# Designing a minibinder for a DUF7793 domain-containing protein

The site on this DUF7793 domain-containing protein from a Bacteroidota bacterium poses a mixed chemical problem. Its helices present leucines and phenylalanines, with aspartates, an arginine and polar amides close by. A binder has to cover the oily surface while accommodating polar groups that are costly to separate from water.

Target sequence: MAIIITEIKLHHSTFILYSNTILEIYLNDNCFYTMTECVDIEIAIEKLRKQSELRVILIAGLYSDSDAEARQFAASDKIFKNIIAMAMVTRSLAQDLLGNFIIAFDKPSKPAKVFHSREKAMDWILKT

Starting binder, 64 residues: MRRYPISPSDLAEVAKEMADYAKARGRKFTEELVEEIARENGMTEEEAEEFREAVKEIMKERKR

Structure prediction before any mutation:
């Protein structure tokens, strides 16, 4: 049974680390992400993982959005070198389309997949 | 689980963002990639056709 180990709350995102090395990242509703926010997220991931690789579940906010540079960074080796896999939980078809496009286009170095529900994302990432 | 339906204007806007992303990376937005995206997103045939048309229009516009 996984329990919450650590929680970090930023003005744009909330991070929840569980005892089974799953990191949930909740992106705030109506928030626009640029490289500034991406740097904050990278720093938080590094602090939470210490020397471990984590399984990341990224949960999109309703109407959360980002520029192209932030999207590229999220799929880059800078992020993926330190994780086992990433599941993305989307709130809209636009988020689905862009997420799947970026995965197919950039082909991140670790497994990445888009989901409509946290439950299915959890099932997948535990097996990956 | 049933996703939100997509309007044609939403598809055109998303296709433009994808084309801009591909152009910034110096890569082509191919028909093969379009079909992969449609399949991975579980698009209905109507949605997939709208998406294909939006991408075709953007790619034609950019060849001028």
């Amino acid at each position: 049974m996984a329990i919450i180990i650590t929680e970090i709350k930023l003005h744009h995102s909330t991070f929840i680390l569980y005892s089974n090395t799953i990191l949930e990242i909740y992106l705030n509703d109506n928030c626009f992400y640029t490289m500034t926010e991406c740097v904050d997220i990278e720093i938080a991931i590094e602090k939470l993982r210490k020397q471990s690789e984590l399984r990341v579940i990224l949960i999109a906010g309703l109407y959360s959005d980002s520029d192209a540079e932030a999207r590229q960074f999220a799929a880059s080796d800078k992020i993926f070198k330190n994780i086992i896999a990433m599941a993305m939980v989307t709130r809209s078809l636009a988020q689905d389309l862009l997420g799947n496009f970026i995965i197919a286009f950039d082909k991140p170095s670790k497994p990445a997949k888009v989901f409509h529900s946290r439950e299915k994302a959890m099932d997948w990432i535990l097996k990956t | 689980m049933r996703r939100y339906p997509i309007s044609p204007s939403d598809l055109a806007e998303v296709a433009k963002e994808m084309a801009d992303y591909a152009k910034a990376r110096g890569r082509k937005f191919t028909e093969e990639l379009v079909e992969e995206i449609a399949r991975e997103n579980g698009m209905t045939e109507e949605e997939a056709e709208e998406f294909r048309e939006a991408v075709k229009e953007i790619m034609k516009e950019r060849k001028r």

In the starting design, the binder's first helix lays V14, M18 and Y21 along a surface that includes target L97, L98, F101 and F105. The following loop and the second helix extend the interface. All structures and outcomes here are computed, by predicting each complex and assessing its interface, and none is measured. Each design edits the incumbent, the best binder so far, and is compared with it.

## M18A

Shortening M18 to alanine in the binder's first helix reduces predicted binding. The methionine rests against target L97, L98 and F101, and a methyl group probably cannot fill the same space. The alanine design cannot be placed reliably on the target, so its contacts are unknown. The starting design remains the incumbent.

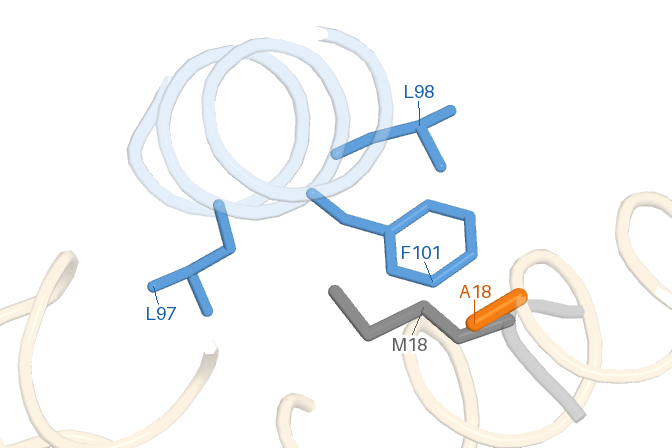
M18A with target L97, L98 and F101, showing the old side chain in gray, the new one in orange and target residues in blue. Here and below, any dashes link polar atoms that lie close in one sampled model; the discussion ignores those that don't recur across predictions.

## R3H

With R3H, in the binder's N-terminal loop, predicted binding is essentially unchanged. Arginine only grazes target L93, and histidine finds no lasting partner. Binder E40 also loses contact with target N100, at no evident cost. The edit is not kept.

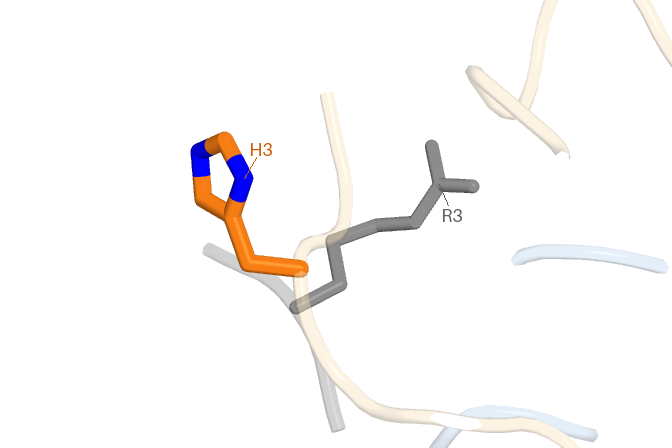
R3H, with the old binder overlaid on the new pose and no target residue near enough to draw.

## R3L

The R3L design ranks about level with the incumbent and does not replace it. Leucine could in principle pair with target L93, which arginine brushes, but it settles against nothing on the target. Binder E36 and E40 release target A104 and N100, respectively, suggesting that those contacts contribute little.

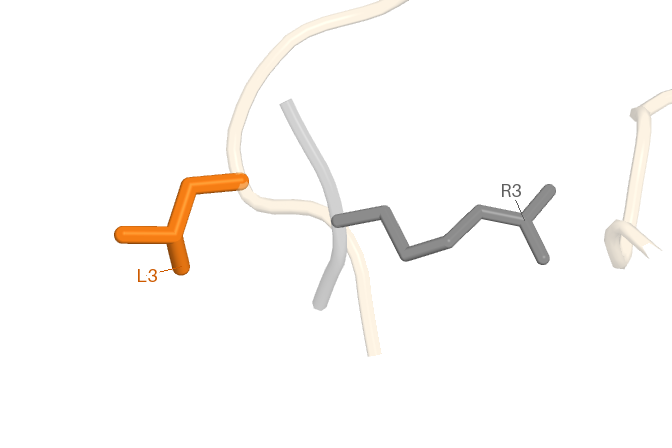
R3L, with the old binder superimposed on the new pose and no target residue within drawing range.

## R3E

Reversing the charge with R3E has a roughly neutral predicted effect. The faint contact with target L93 disappears, and glutamate forms no stable substitute. Since basic, aromatic, aliphatic and acidic side chains fare alike, position 3 appears peripheral to this interface. The binder keeps R3.

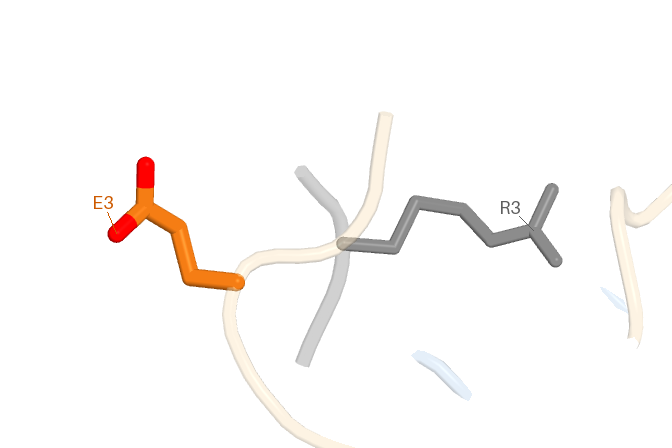
R3E, with the old binder aligned to the new pose and no target residue close enough to show.

## E17K

E17K, in the binder's first helix, improves predicted binding. Glutamate forms a salt bridge with target R71 but sits near the negative charge of target D65. Lysine reverses the arrangement, pairing with D65 while lying near the positive R71. Both side chains touch target L98.

Each residue thus faces attraction and repulsion, and the result suggests that the balance is better when D65 is the partner. The gain comes despite binder E36 and E40 losing contact with target A104 and N100. This design becomes the incumbent.

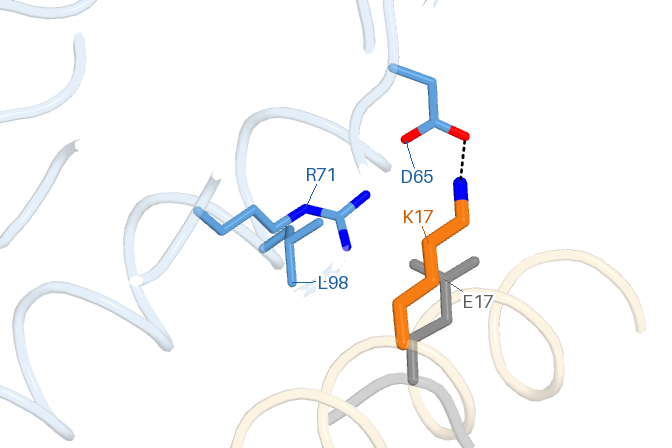
E17K with target D65, R71 and L98.

## N41Q

Lengthening N41 to glutamine in the binder's second helix leaves predicted binding about the same. The amide's hydrogen bond moves from target N100 to target D96, while contact with target L97 persists. The extra methylene reaches a different partner without apparent advantage, and N41 stays.

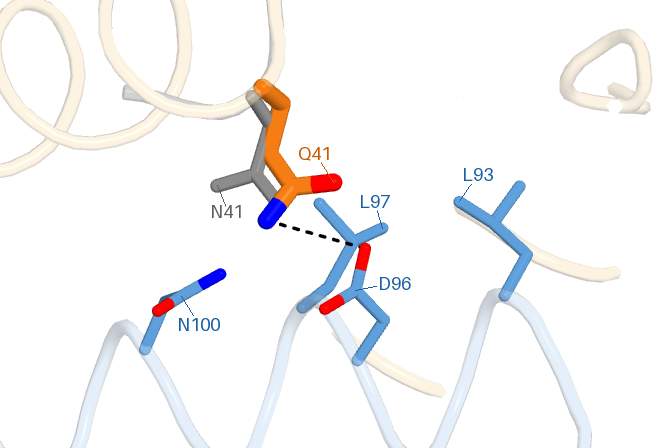
N41Q with target L93, D96, L97 and N100.

## K17Q

The K17Q design ranks worse. Glutamine still touches target L98 and makes a hydrogen bond to target R71, but the salt bridge to target D65 is gone. Relieving the repulsion from R71 apparently does not repay that loss. Together with the glutamate comparison, this points to a preference for positive charge here, and K17 is retained.

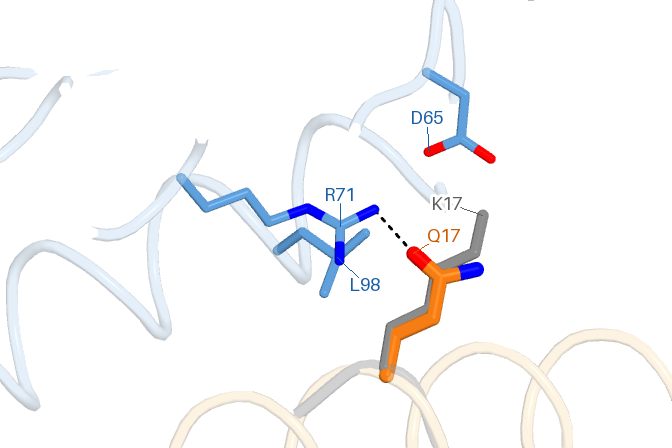
K17Q beside target D65, R71 and L98.

## R27E

R27E, in the loop after the binder's first helix, brings a predicted loss. In the incumbent, arginine lies against target F105, donates a hydrogen bond to its backbone and forms a salt bridge with target D106. Glutamate preserves only the packing against F105. Its carboxylate can neither donate that hydrogen bond nor complement an aspartate, which plausibly explains the result. The edit is dropped.

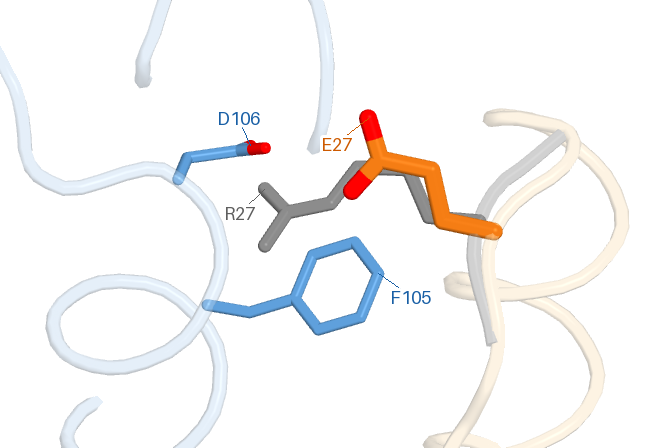
R27E with target F105 and D106.

## M18I

Predicted binding falls with M18I, so the binder keeps methionine. Where methionine reaches target L97, L98 and F101, isoleucine meets only F101. The two are similar in volume, but isoleucine branches next to the backbone and has less reach. Hydrophobicity alone therefore seems insufficient at this position.

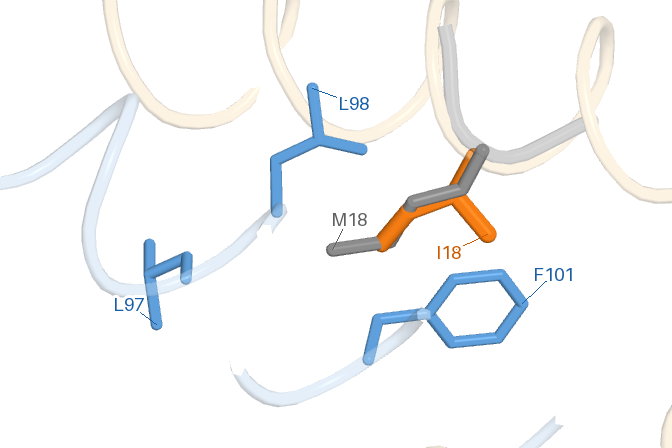
M18I with target L97, L98 and F101.

## I37R

The predicted effect of I37R, in the binder's second helix, is negative. Arginine touches target F101 as isoleucine does, but introduces a charge beside a nonpolar surface. Elsewhere, binder R27 loses its salt bridge to target D106 and binder L33 leaves target A104, while binder R25 gains packing against D106. Either the cost of desolvating arginine or these shifts could be responsible. I37 stays.

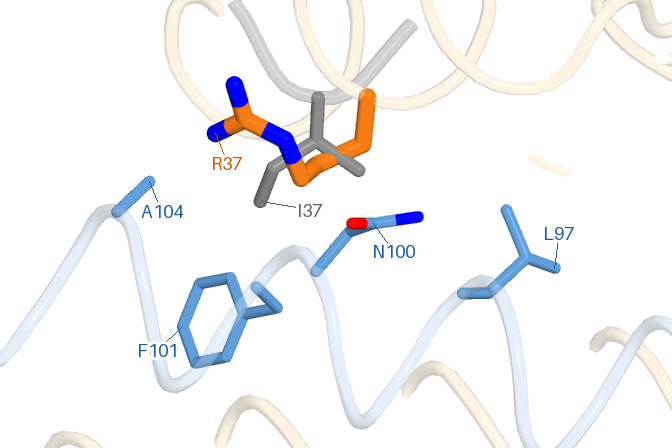
I37R with target L97, N100, F101 and A104.

## R27N

Replacing binder R27 with asparagine reduces predicted binding. Arginine's contacts with target F105 and D106 vanish, and the shorter amide holds no consistent contact with the target. Asparagine can donate hydrogen bonds, but probably cannot reach far enough here. Binder K17 is no longer close to target R71, yet this does not rescue the design, and the incumbent stands.

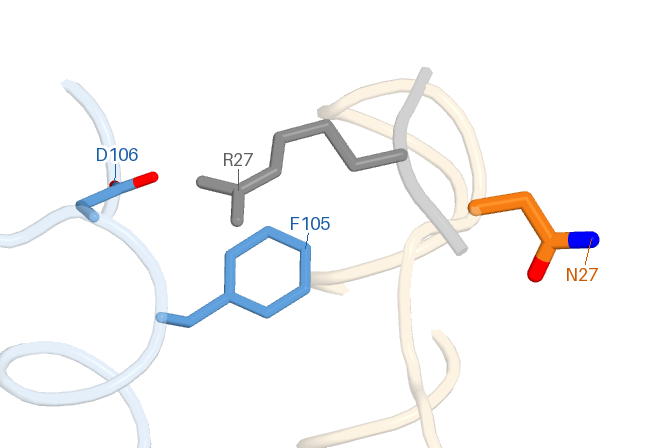
R27N beside target F105 and D106.

## R27M

The R27M design ranks worse and is set aside. Methionine is long and flexible enough to lie against target F105, but lacks arginine's backbone hydrogen bond and its salt bridge to target D106. Binder L33 also loses contact with target A104. The comparison suggests that arginine's polar tip contributes something a nonpolar chain cannot replace.

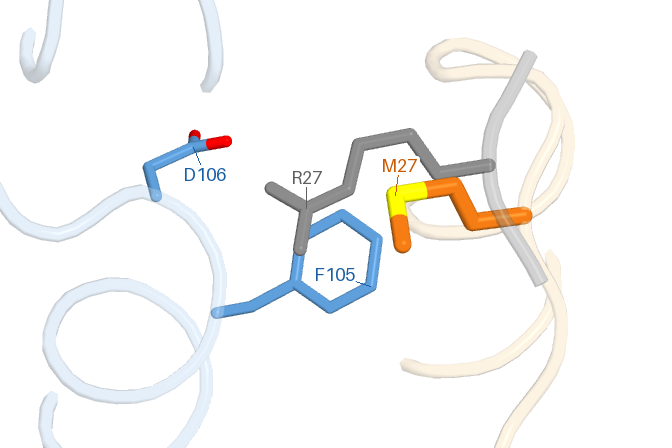
R27M with target F105 and D106.

## Y4W

Y4W, in the binder's N-terminal loop, gives a predicted gain. Tyrosine only skims target L93, whereas tryptophan settles against it. The broader indole ring probably covers more of the leucine's nonpolar surface. Contact between binder E36 and target A104 also returns. The incumbent now carries Y4W/E17K.

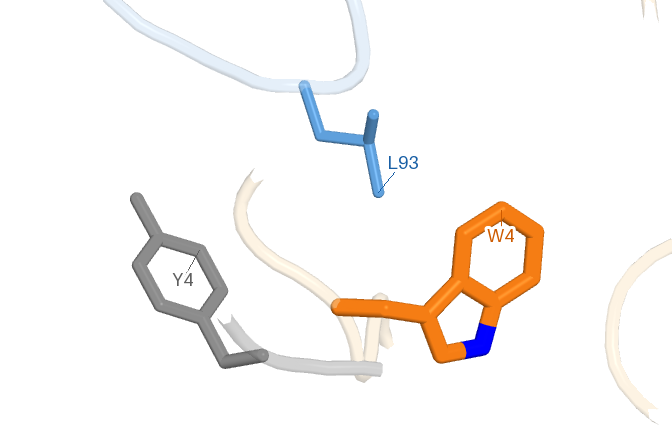
Y4W with target L93.

## R27Y

With R27Y, predicted binding is reduced. Tyrosine maintains contact with target F105, but its hydroxyl reproduces neither the hydrogen bond to that residue's backbone nor the charge pairing with target D106. Added packing between binder N41 and target N100 does not make up the difference. The missing polar interactions are again the likely cause, and R27 is kept.

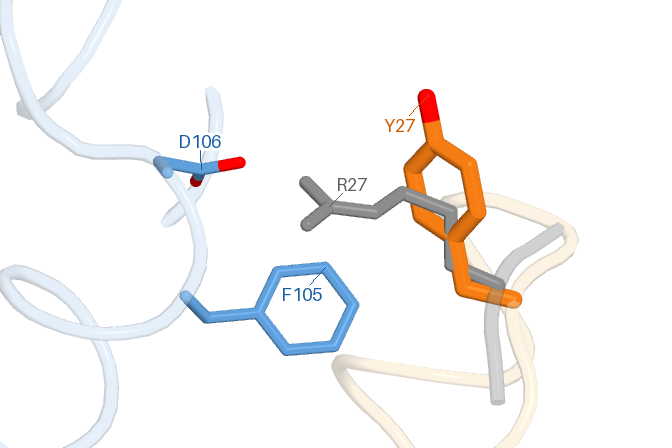
R27Y alongside target F105 and D106.

## M18F

M18F causes a large predicted loss and is not carried forward. Phenylalanine touches target L97, L98 and F101, just as methionine does. Elsewhere, binder R3 gains a salt bridge to target D96, binder Y21 gains a hydrogen bond to the backbone of target Q72, and binder K17 is no longer near target R71.

These contacts do not explain the loss. One possibility is that a rigid ring fits poorly in a space that flexible methionine can adapt to, since touching the same neighbors does not guarantee an equally good fit.

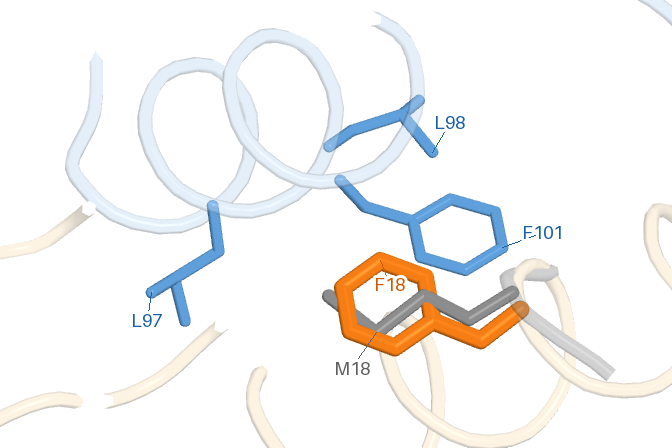
M18F with target L97, L98 and F101.

## R25E

Predicted binding is about unchanged by R25E, in the binder's first helix. Both residues lie against target Q72 and F105, but arginine's salt bridge to target D106 gives way to neighboring negative charges. Binder Y21 also loses contact with target A68.

The contacts would suggest a penalty, so they leave this tolerance unexplained. The same substitution is costly at binder position 27, a reminder that a modelled salt bridge does not by itself show how much a residue matters. The incumbent keeps R25.

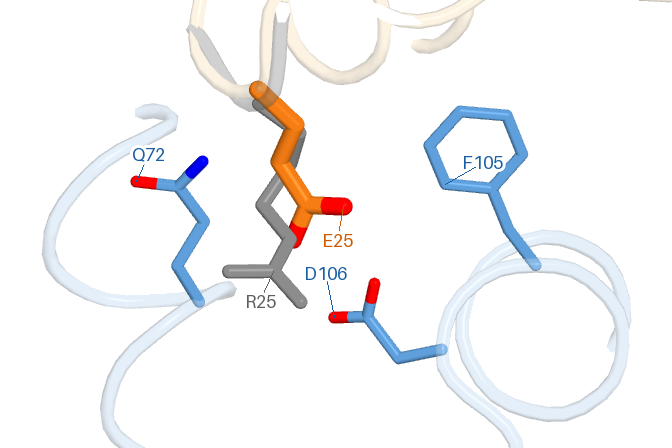
R25E with target Q72, F105 and D106.

## F51L

The F51L design, edited in the binder's third helix, ranks better. Phenylalanine has no persistent contact with the target, and leucine comes only just within reach of target L97. Most changes occur elsewhere: binder R25, F29 and I37 gain packing against target D106, F105 and L97, respectively. Meanwhile, binder M18, Y21 and L33 lose their respective contacts with target L98, A68 and A104.

The benefit is probably indirect, with the smaller side chain letting the binder's helices settle differently against the site. F51L joins Y4W/E17K in the incumbent.

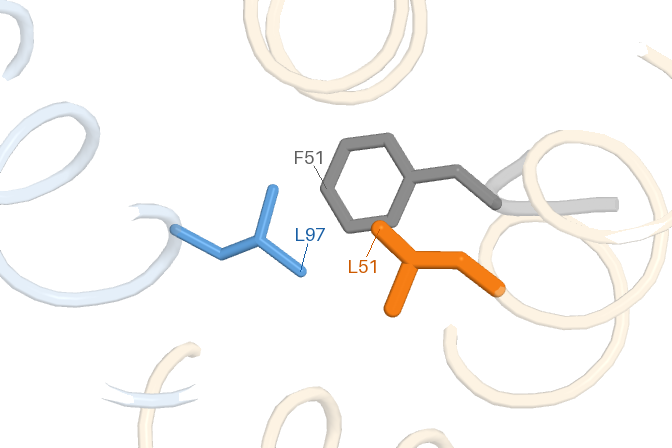
F51L with target L97.

## N41V

N41V makes no appreciable difference to predicted binding. Valine gives up the hydrogen bond to target N100, keeps contact with target L97 and adds packing against target L93 and D96. Binder L51 also meets L97 more fully. Packing may offset the lost bond, or, as N41Q also allows, that bond may matter little. The edit is not adopted.

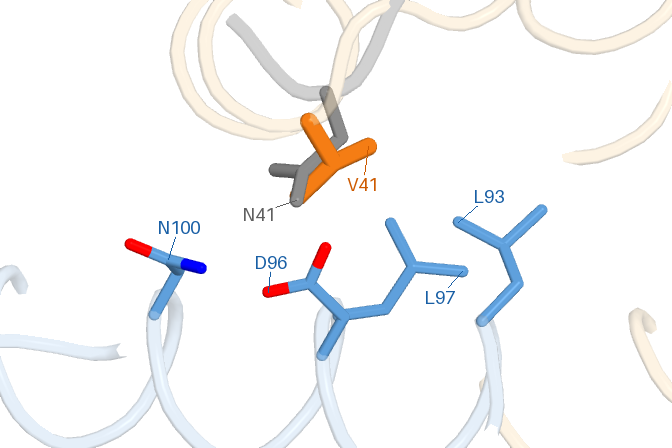
N41V with target L93, D96, L97 and N100.

## Y4W/E17K/F51L

The best design overall carries Y4W/E17K/F51L. It ranks far better than the start, and its interface is predicted with confidence.

Final sequence: MRRWPISPSDLAEVAKKMADYAKARGRKFTEELVEEIARENGMTEEEAEELREAVKEIMKERKR

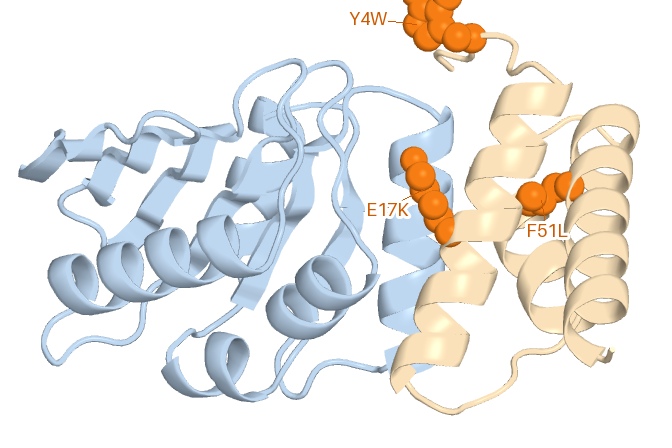
The whole final complex, with the target in pale blue, the binder in pale orange and the Y4W/E17K/F51L side chains as orange spheres.

The predictions favor a binder that covers target L97, F101 and F105 with well-fitted nonpolar side chains. Binder position 18 does best with flexible, unbranched methionine, and position 37 prefers isoleucine to arginine. Binder V14, Y21, F29, L33 and M43 add to this surface, with Y21 also hydrogen bonding to target D106, although no edit tests their importance.

Around that core, the predictions favor lysine at binder position 17, facing target D65, and arginine at 27, reaching target D106 and the backbone of F105. Tryptophan at binder position 4 and leucine at 51 also help. Neither is among the firm contacts of the final model, so their value may lie partly in how the binder sits. Binder positions 3, 25 and 41 tolerate the substitutions tried without benefiting from them.

To preserve predicted binding, avoid shrinking or branching binder M18, and especially avoid replacing it with phenylalanine. The predictions also argue against putting arginine at 37, removing the positive charge at 17, or exchanging R27 for a side chain that cannot reproduce its polar contacts.